Mutating a minibinder against Soj

The target was the sporulation initiation inhibitor protein Soj, with this sequence: MGKIIAIANQKGGVGKTTTSINLSACLAELGKKVLVIDLDPQGNTTSGLGIDKDELDNTVYELMLDECSIKESIVSVEGLEHLKVIPSNVNLAGAEIELLGINDKEYILKNAVDYIADDFDYIMIDCPPSLNMLTVNAMTTADSVLVPIQCEYYALEGISQLMHTIELVQERLNDKLKINGVVFTMYDGRTNLSNDVVDTVKANLDTTIYQTIIPRNVRLAEAPSHGLPINLYDSRSAGAESYRNLAKEIIDRKDI

The binder started out as: MREALVKVAQYLDKGDFEEFKKAYEELVQIIVESEGIKNEDDREEYNRINTKLLDKQLYNREFL

This is the structural model for those sequences.
Amino acid sequence: MGKIIAIANQKGGVGKTTTSINLSACLAELGKKVLVIDLDPQGNTTSGLGIDKDELDNTVYELMLDECSIKESIVSVEGLEHLKVIPSNVNLAGAEIELLGINDKEYILKNAVDYIADDFDYIMIDCPPSLNMLTVNAMTTADSVLVPIQCEYYALEGISQLMHTIELVQERLNDKLKINGVVFTMYDGRTNLSNDVVDTVKANLDTTIYQTIIPRNVRLAEAPSHGLPINLYDSRSAGAESYRNLAKEIIDRKDI
Amino acid sequence: MREALVKVAQYLDKGDFEEFKKAYEELVQIIVESEGIKNEDDREEYNRINTKLLDKQLYNREFL
Repeated sequence: MGKIIAIANQKGGVGKTTTSINLSACLAELGKKVLVIDLDPQGNTTSGLGIDKDELDNTVYELMLDECSIKESIVSVEGLEHLKVIPSNVNLAGAEIELLGINDKEYILKNAVDYIADDFDYIMIDCPPSLNMLTVNAMTTADSVLVPIQCEYYALEGISQLMHTIELVQERLNDKLKINGVVFTMYDGRTNLSNDVVDTVKANLDTTIYQTIIPRNVRLAEAPSHGLPINLYDSRSAGAESYRNLAKEIIDRKDI
Repeated sequence: MREALVKVAQYLDKGDFEEFKKAYEELVQIIVESEGIKNEDDREEYNRINTKLLDKQLYNREFL
């Protein structure tokens, strides 16, 4: 049974999509069979992996509306044999309202994923940047939630609401759900701000904090516009090395 | 975009499910035609609306 990890933080620009792309790519590079599910209507994980959103017949939207099978929605990523994607596009915004009338709407993604979960070592779900029914579907499917936190002044804004939503899903919908941990992103060691944010998060959250910290890195910011994960775009960059180290830490986790 | 967001927020606050659903469907059409929500203030309001909707569904069992 593989591990299912939802990547969530409703605060924008915290490195959620960058982590979804690059952690998944680095897990695949290390020989793991990885499925990425892009559950964000913006489709930035999809396009960042080089998939043309406009040429797709079957996306996570069609999957969740029972308009295709999960196998029909899976596409390959060029250059990474072990990485597959269920892509997204802007049509997914409509799923939020279309799910309101469906029995067991909280479990639609889970029921689809259960069919193929054993085919993968890791299933990574890139959550939307909001707390909505799509986020709930990610959390009912997942074993754990990984929380990227950007090293900036407002880093903890909204974290209590995210934690409360996780707790509610735990209590009512998915009692196995745990917090995977926190990964710090866009770290700049030249400033006191990054270190102050790290210290503040450590003081306020009682959860695993990954030792790997993702630096602010120009190559990480450039890579999505080329449709390449960082390990293919610039394998020697600080960004690539950091996501490889994070992938190794994820693999070494035996408690989750 | 902003006018549609205001309309959705108003019907959500009123608790009128049928008018809320209709307003939300109009918002989705605008989001699709615009290929997303590009203005940061509009995206923040969209996220606030969705969080409030989720709270009504899960905590208060409204709009079921």

Every structure and binding outcome here came from a computer prediction, and none was measured.

1. We begin with Leu54Ile and Leu58Lys on the binder: predicted binding was far down from the baseline, our starting design. Both leucines sat in helix 3, Leu54 against the target's Leu131, Asn132, Met133 and Val136, and Leu58 against its Leu168, with a backbone hydrogen bond to its Arg172. The mutant could not be placed reliably. A lysine may have been unwelcome between a greasy side chain and another positive charge.

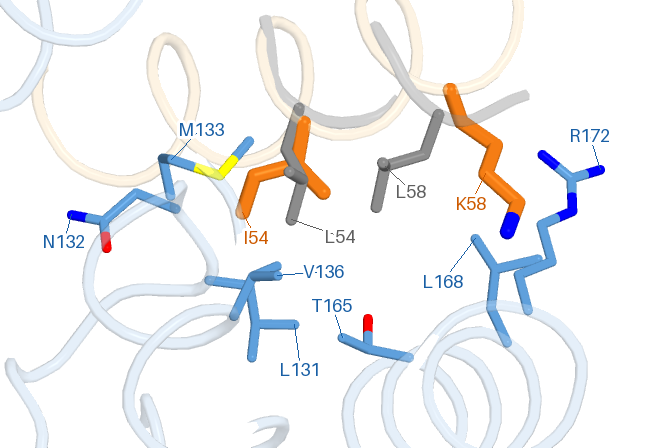
Leu54Ile and Leu58Lys, overlaid on the earlier pose near target Met133, Leu168 and Arg172, with old side chains gray, new ones orange and target residues blue. Throughout, dashed lines are the polar contacts of just the one model drawn; the text follows the consensus of the predictions, so the two can differ.

2. The Val32Leu, Leu58Tyr, Phe63Gln mutant seemed, in the model, to bind far less strongly than the baseline. Val32, in helix 2, had rested on the target's Val90, while Phe63, in a loop, had only brushed the target's Leu100. Tyrosine also brought a bulkier, polar-tipped ring to position 58. With no trustworthy pose, we could not divide the blame.

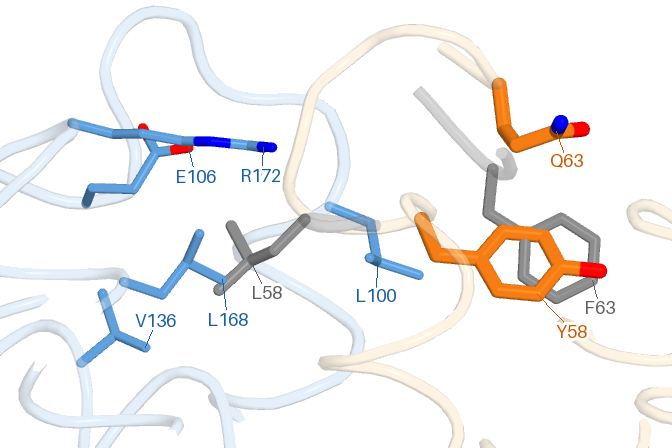
Leu58Tyr and Phe63Gln, overlaid on the earlier pose near target Leu100, Leu168 and Arg172.

3. With Phe20Leu and Leu54Phe, the predicted interface was far worse than the baseline's. Phe20 of helix 2 had leaned on the target's Ile97, so one hydrophobic contact lost a ring while another received one. No dependable pose emerged, but phenylalanine may have been too large for the patch around the target's Met133.

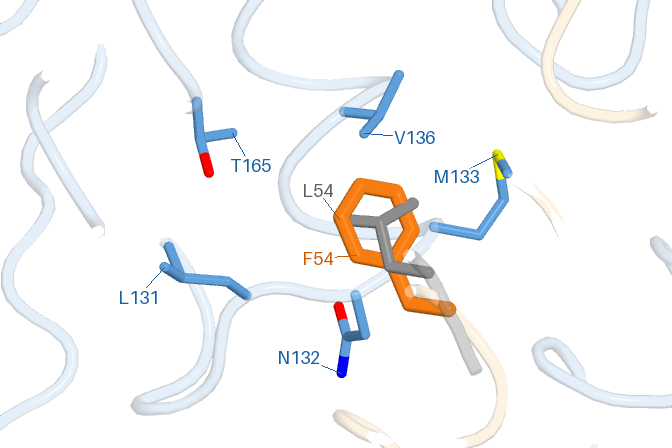
Leu54Phe beside target Leu131, Asn132, Met133 and Val136.

4. The Val32Phe mutant lost predicted affinity. The ring still lay on the target's Val90, but the binder shifted. Its Asn47 lost a hydrogen bond to the backbone of target Pro129 and its packing on Ser130, its Val28 left target Gly94, and its Glu40 approached the like charge of target Glu157. New contacts from binder Tyr46 and Tyr59 evidently did not compensate. The ring probably needed more room than this site offered.

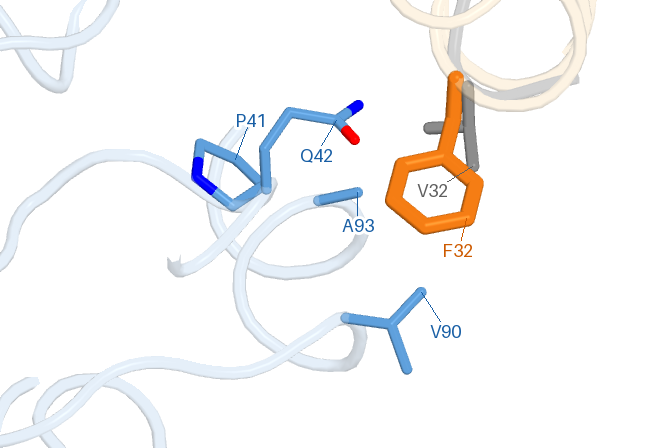
Val32Phe near target Gln42, Val90 and Ala93, with the old binder overlaid on the new pose.

5. Next came Asp55Glu, and this mutant was predicted to bind more strongly than the baseline. Asp55, in helix 3, had made no lasting contact, whereas glutamate formed a hydrogen bond with the target's Gln161. The charge was unchanged, so the extra methylene presumably supplied the reach. This became the baseline.

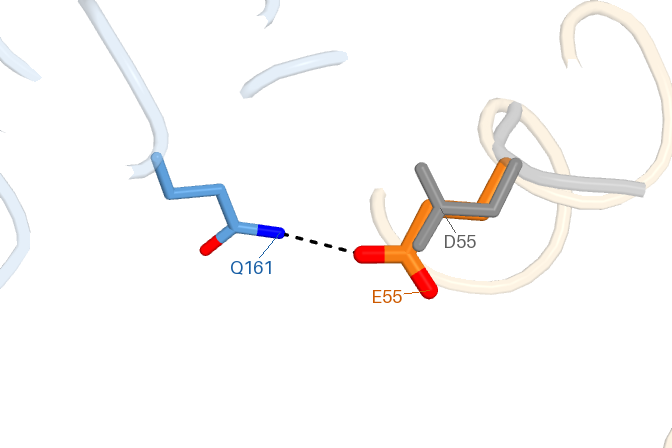
Asp55Glu with target Gln161.

6. The Asn50Ser, Tyr59Val mutant probably bound better than that baseline, by the prediction. Both helix 3 side chains shrank. Asn50 had packed against the target's Asn132, which serine merely grazed. Tyr59 had hydrogen-bonded to the target's His164, while valine made a hydrophobic contact with its Leu168. Binder Asn47 also picked up a hydrogen bond to target Ser130. Perhaps smaller residues let the helix settle, though neither was tested alone. We carried both forward.

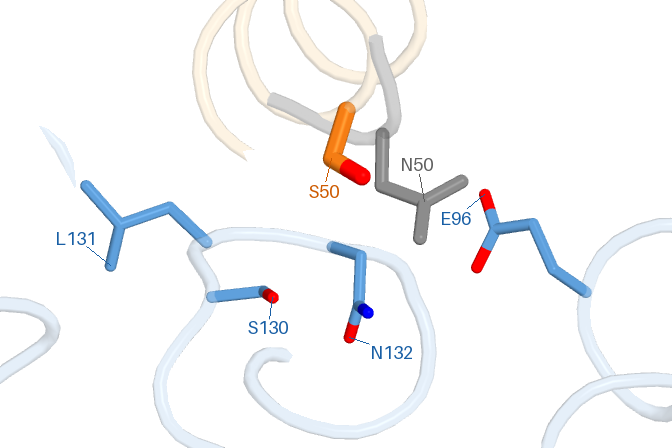
Asn50Ser near target Ser130, Leu131 and Asn132.

7. Then Thr51Gln on the binder: computed binding was down from the baseline. Threonine, in helix 3, had fitted against the target's Gln161, but glutamine only skimmed that residue and Leu131. Binder Val32 also lost its packing on target Val90. A compact side chain apparently suited this spot better than a long, flexible one.

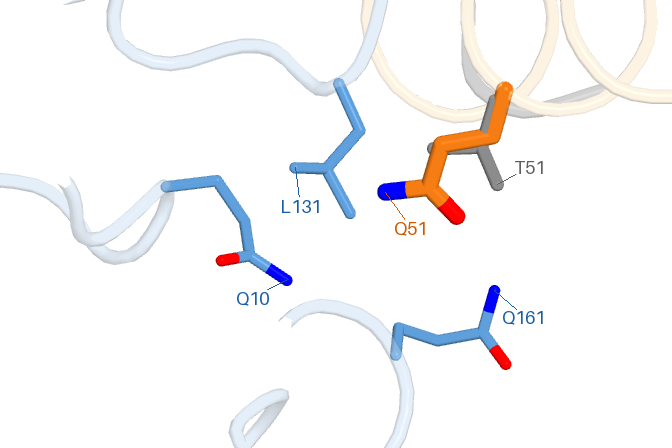
Thr51Gln near target Gln10, Leu131 and Gln161.

8. It seemed from the model that the Phe63Asn mutant bound far less strongly than the baseline. Phenylalanine had only lightly touched the target's Leu100 and Gly101, and asparagine kept no regular contact. So small a change in contacts did not explain so large a drop.

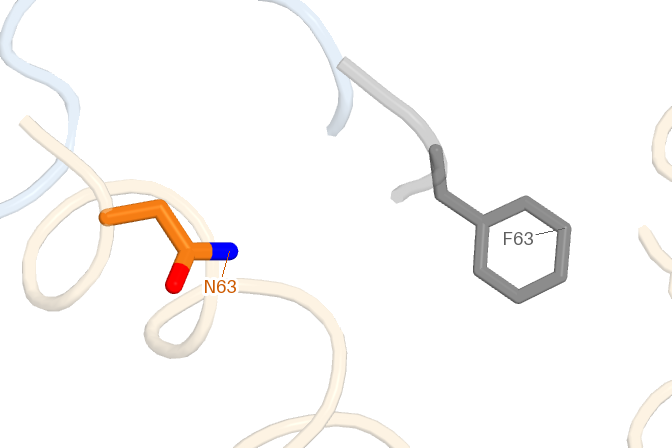
Phe63Asn, with the old binder overlaid on the new pose and no target residue near enough to draw.

9. For Tyr24His, Val28Ile and Val32Ala, the interface was predicted to be far worse than the baseline's. These lined one face of helix 2, with Tyr24 on the target's Glu96 and Ile97, Val28 on its Ala93 and Gly94, and Val32 on its Val90. The model found no convincing pose. Shrinking both ends of this strip while enlarging its middle may have spoiled the fit.

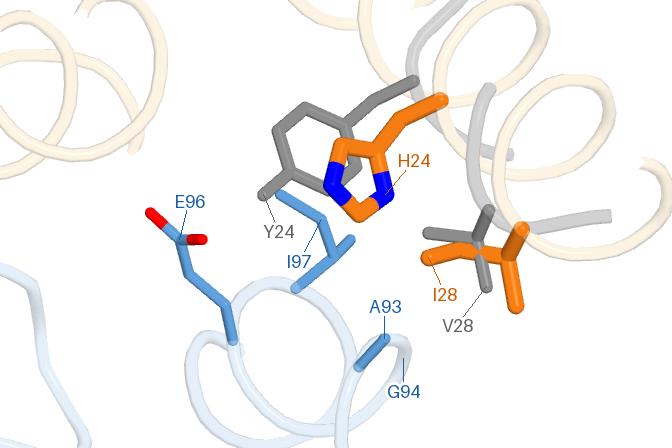
Tyr24His and Val28Ile against target Ala93, Gly94, Glu96 and Ile97.

10. The Phe20Glu, Glu35Trp, Leu64Lys mutant lost a great deal of predicted affinity. The original residues had all been marginal contacts: Phe20 with the target's Leu100, and, in loops, Glu35 with its Gln42 and Val90, and Leu64 with its Gly101 and Lys105. The mutant's placement was uncertain. Replacing two hydrophobic residues with charges could have unsettled the binder itself.

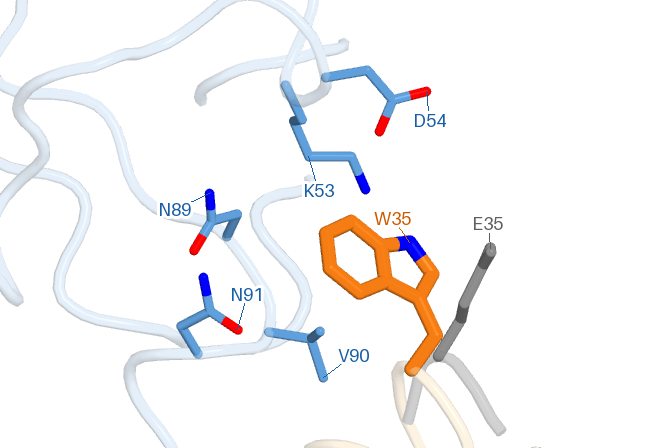
Glu35Trp, overlaid on the earlier pose near target Asn89, Val90 and Asn91.

11. When Glu25Asp, Glu35Lys and Leu58Phe were assessed together, the mutant was predicted to bind far less strongly than the baseline. Phe58 kept the backbone bond to the target's Arg172 and packed on its Leu168, Val169 and Leu173, while binder Phe20 and Gln57 gained contacts too. But the shorter Asp25, in helix 2, almost let go of target Ile97, and Lys35 just grazed target Val90. Binder Asn47 lost its bond to target Ser130, and binder Val59 left target Leu168. Extra packing in one place may have cost the fit elsewhere.

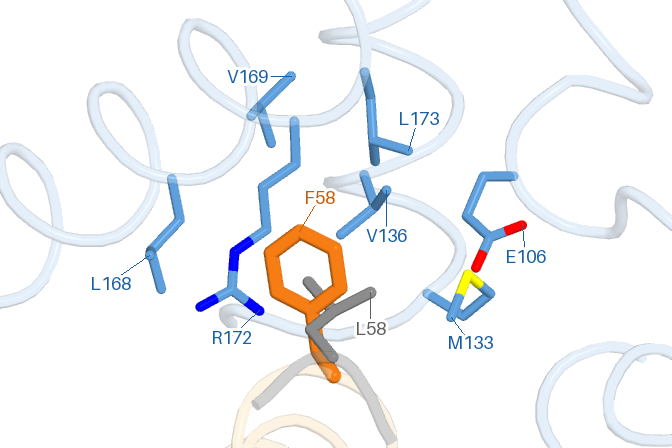
Leu58Phe among target Leu168, Val169, Arg172 and Leu173.

12. The Gly15Asn, Val32Ile, Glu35Gly mutant probably bound better than the baseline, according to the model. Loop position 15 stayed clear of the target, isoleucine kept the packing on target Val90, and position 35 remained peripheral. The new contacts appeared elsewhere: binder Glu55 hydrogen-bonded to target His164, and binder Arg61, in a loop, formed a salt bridge with target Glu106. A subtle adjustment of the fit might account for that, but no single mutation could take the credit. All three entered the baseline.

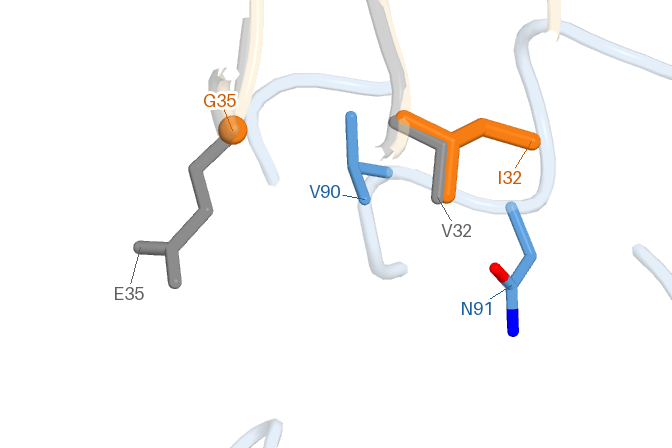
Val32Ile and Glu35Gly near target Val90 and Asn91.

13. Now Phe17Trp, Leu53Gln and Val59Leu on the binder: predicted binding was far down. Phe17, in helix 2, had rested on the target's Leu100, but tryptophan held no steady contact. Leu59 only brushed target Leu168, where valine had packed, and helix 3 position 53 stayed a faint contact with target Glu96. Binder Glu55 switched from target His164 to Gln161, and both the Asn47 bond to target Ser130 and the Arg61 salt bridge disappeared. The larger hydrophobic residues apparently fitted less well.

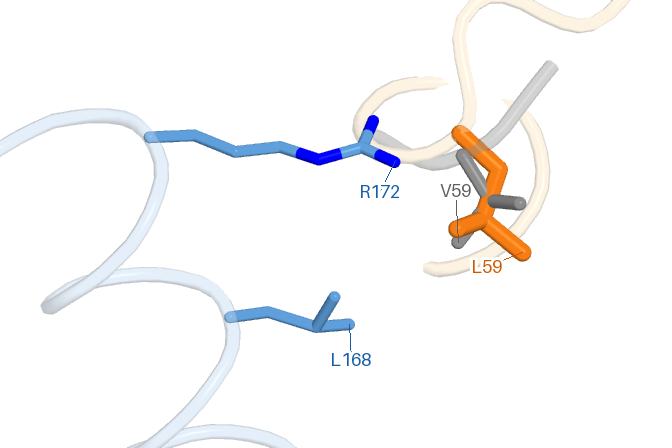
Val59Leu beside target Leu168 and Arg172.

14. The Lys21Asn, Gly36His, Asn47Tyr mutant appeared, as modelled, to bind far less strongly than the baseline. Lys21 in helix 2 had just touched the target's Ile97 and Leu100, and Gly36 in a loop its Gln42 and Val90. Asn47 in helix 3, however, had hydrogen-bonded to both the target's Pro129 backbone and Ser130. There was no reliable pose, but I suspect tyrosine could not reproduce those short polar links.

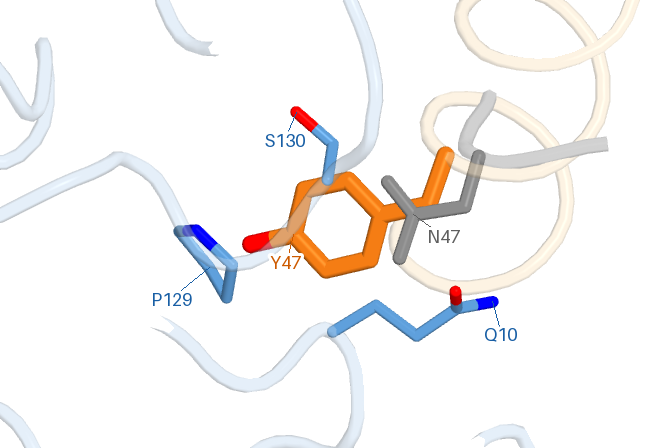
Asn47Tyr near target Gln10, Pro129 and Ser130.

15. With Ile32Glu, Gly35Glu and Tyr46Phe, the computed interface was far worse than the baseline's. Isoleucine's packing on the target's Val90 gave way to glancing contacts from glutamate. Glu35 stayed peripheral, and Phe46, in helix 3, still grazed target Ser130 but no longer Glu96. A charge against hydrophobic Val90 was a plausible cause, although it was not isolated.

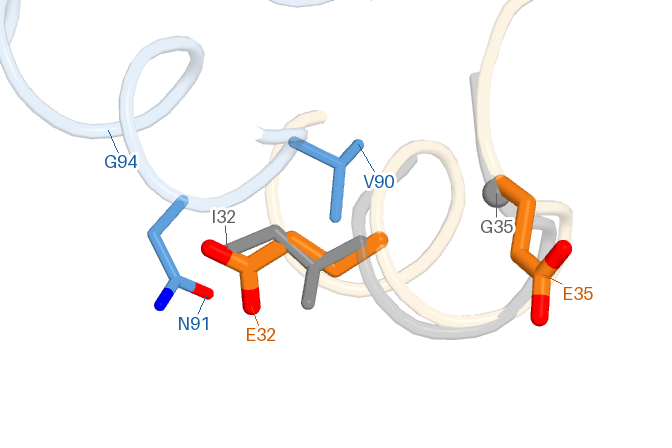
Ile32Glu and Gly35Glu near target Val90, Asn91 and Gly94.

16. The Leu54Ile mutant kept about the same predicted affinity, and the baseline stood. Isoleucine stayed on the target's Asn132, Met133 and Val136 but left Leu131, while binder Thr51 gained packing on target Gln161. This tolerance pointed toward Leu58Lys as the trouble in our first mutant, although the background had since changed.

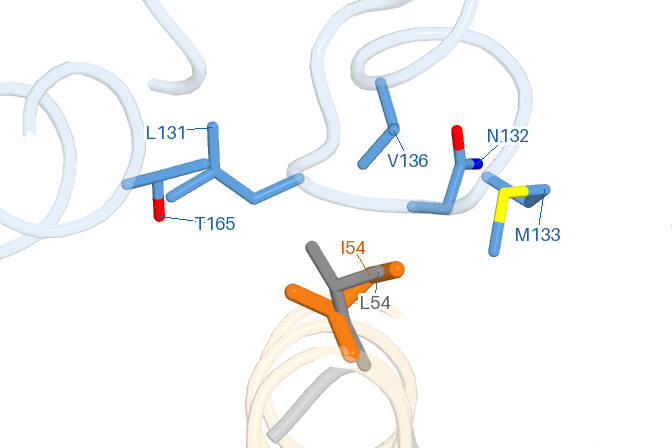
Leu54Ile beside target Leu131, Asn132, Met133 and Val136.

The best design overall was therefore mutant 12, carrying Gly15Asn, Val32Ile, Glu35Gly, Asn50Ser, Asp55Glu and Tyr59Val. It was predicted to bind far better than the start, with a confidently modelled interface, and its sequence was: MREALVKVAQYLDKNDFEEFKKAYEELVQIIIESGGIKNEDDREEYNRISTKLLEKQLVNREFL

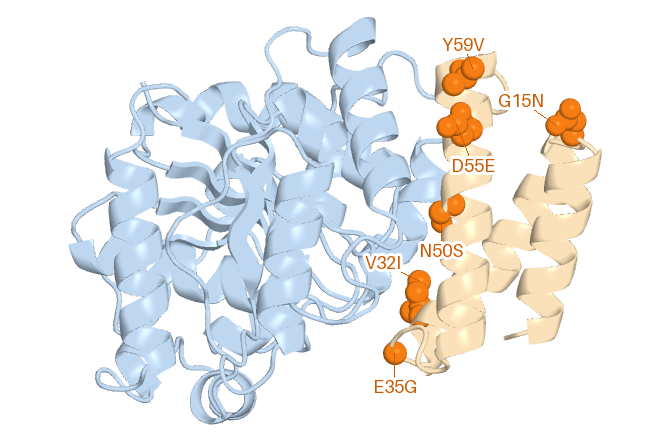
The final complex, with the target pale blue, the binder pale orange and side chains that differ from the start as orange spheres.

So what did this target want? The predictions favored two well-fitted binder helices. On helix 2, Phe17 covered the target's Leu100, Tyr24 and Glu25 met its Ile97, and a branched aliphatic residue at 32 rested on its Val90. On helix 3, they favored leucine or isoleucine at 54 against target Met133 and Val136, Leu58 and a small Val59 at target Leu168, and compact residues at 50 and 51. Three polar links completed the interface: Asn47 to the target's Pro129 and Ser130, a glutamate at 55 long enough to reach its Gln161 or His164, and Arg61 to its Glu106.

The predictions disfavored phenylalanine at 32, glutamine at 51 and asparagine at 63, despite the light contact Phe63 made. Less certainly, because these came in combinations, they argued against charges at 32 or 58 and against larger rings at 17, 47, 54 or 58.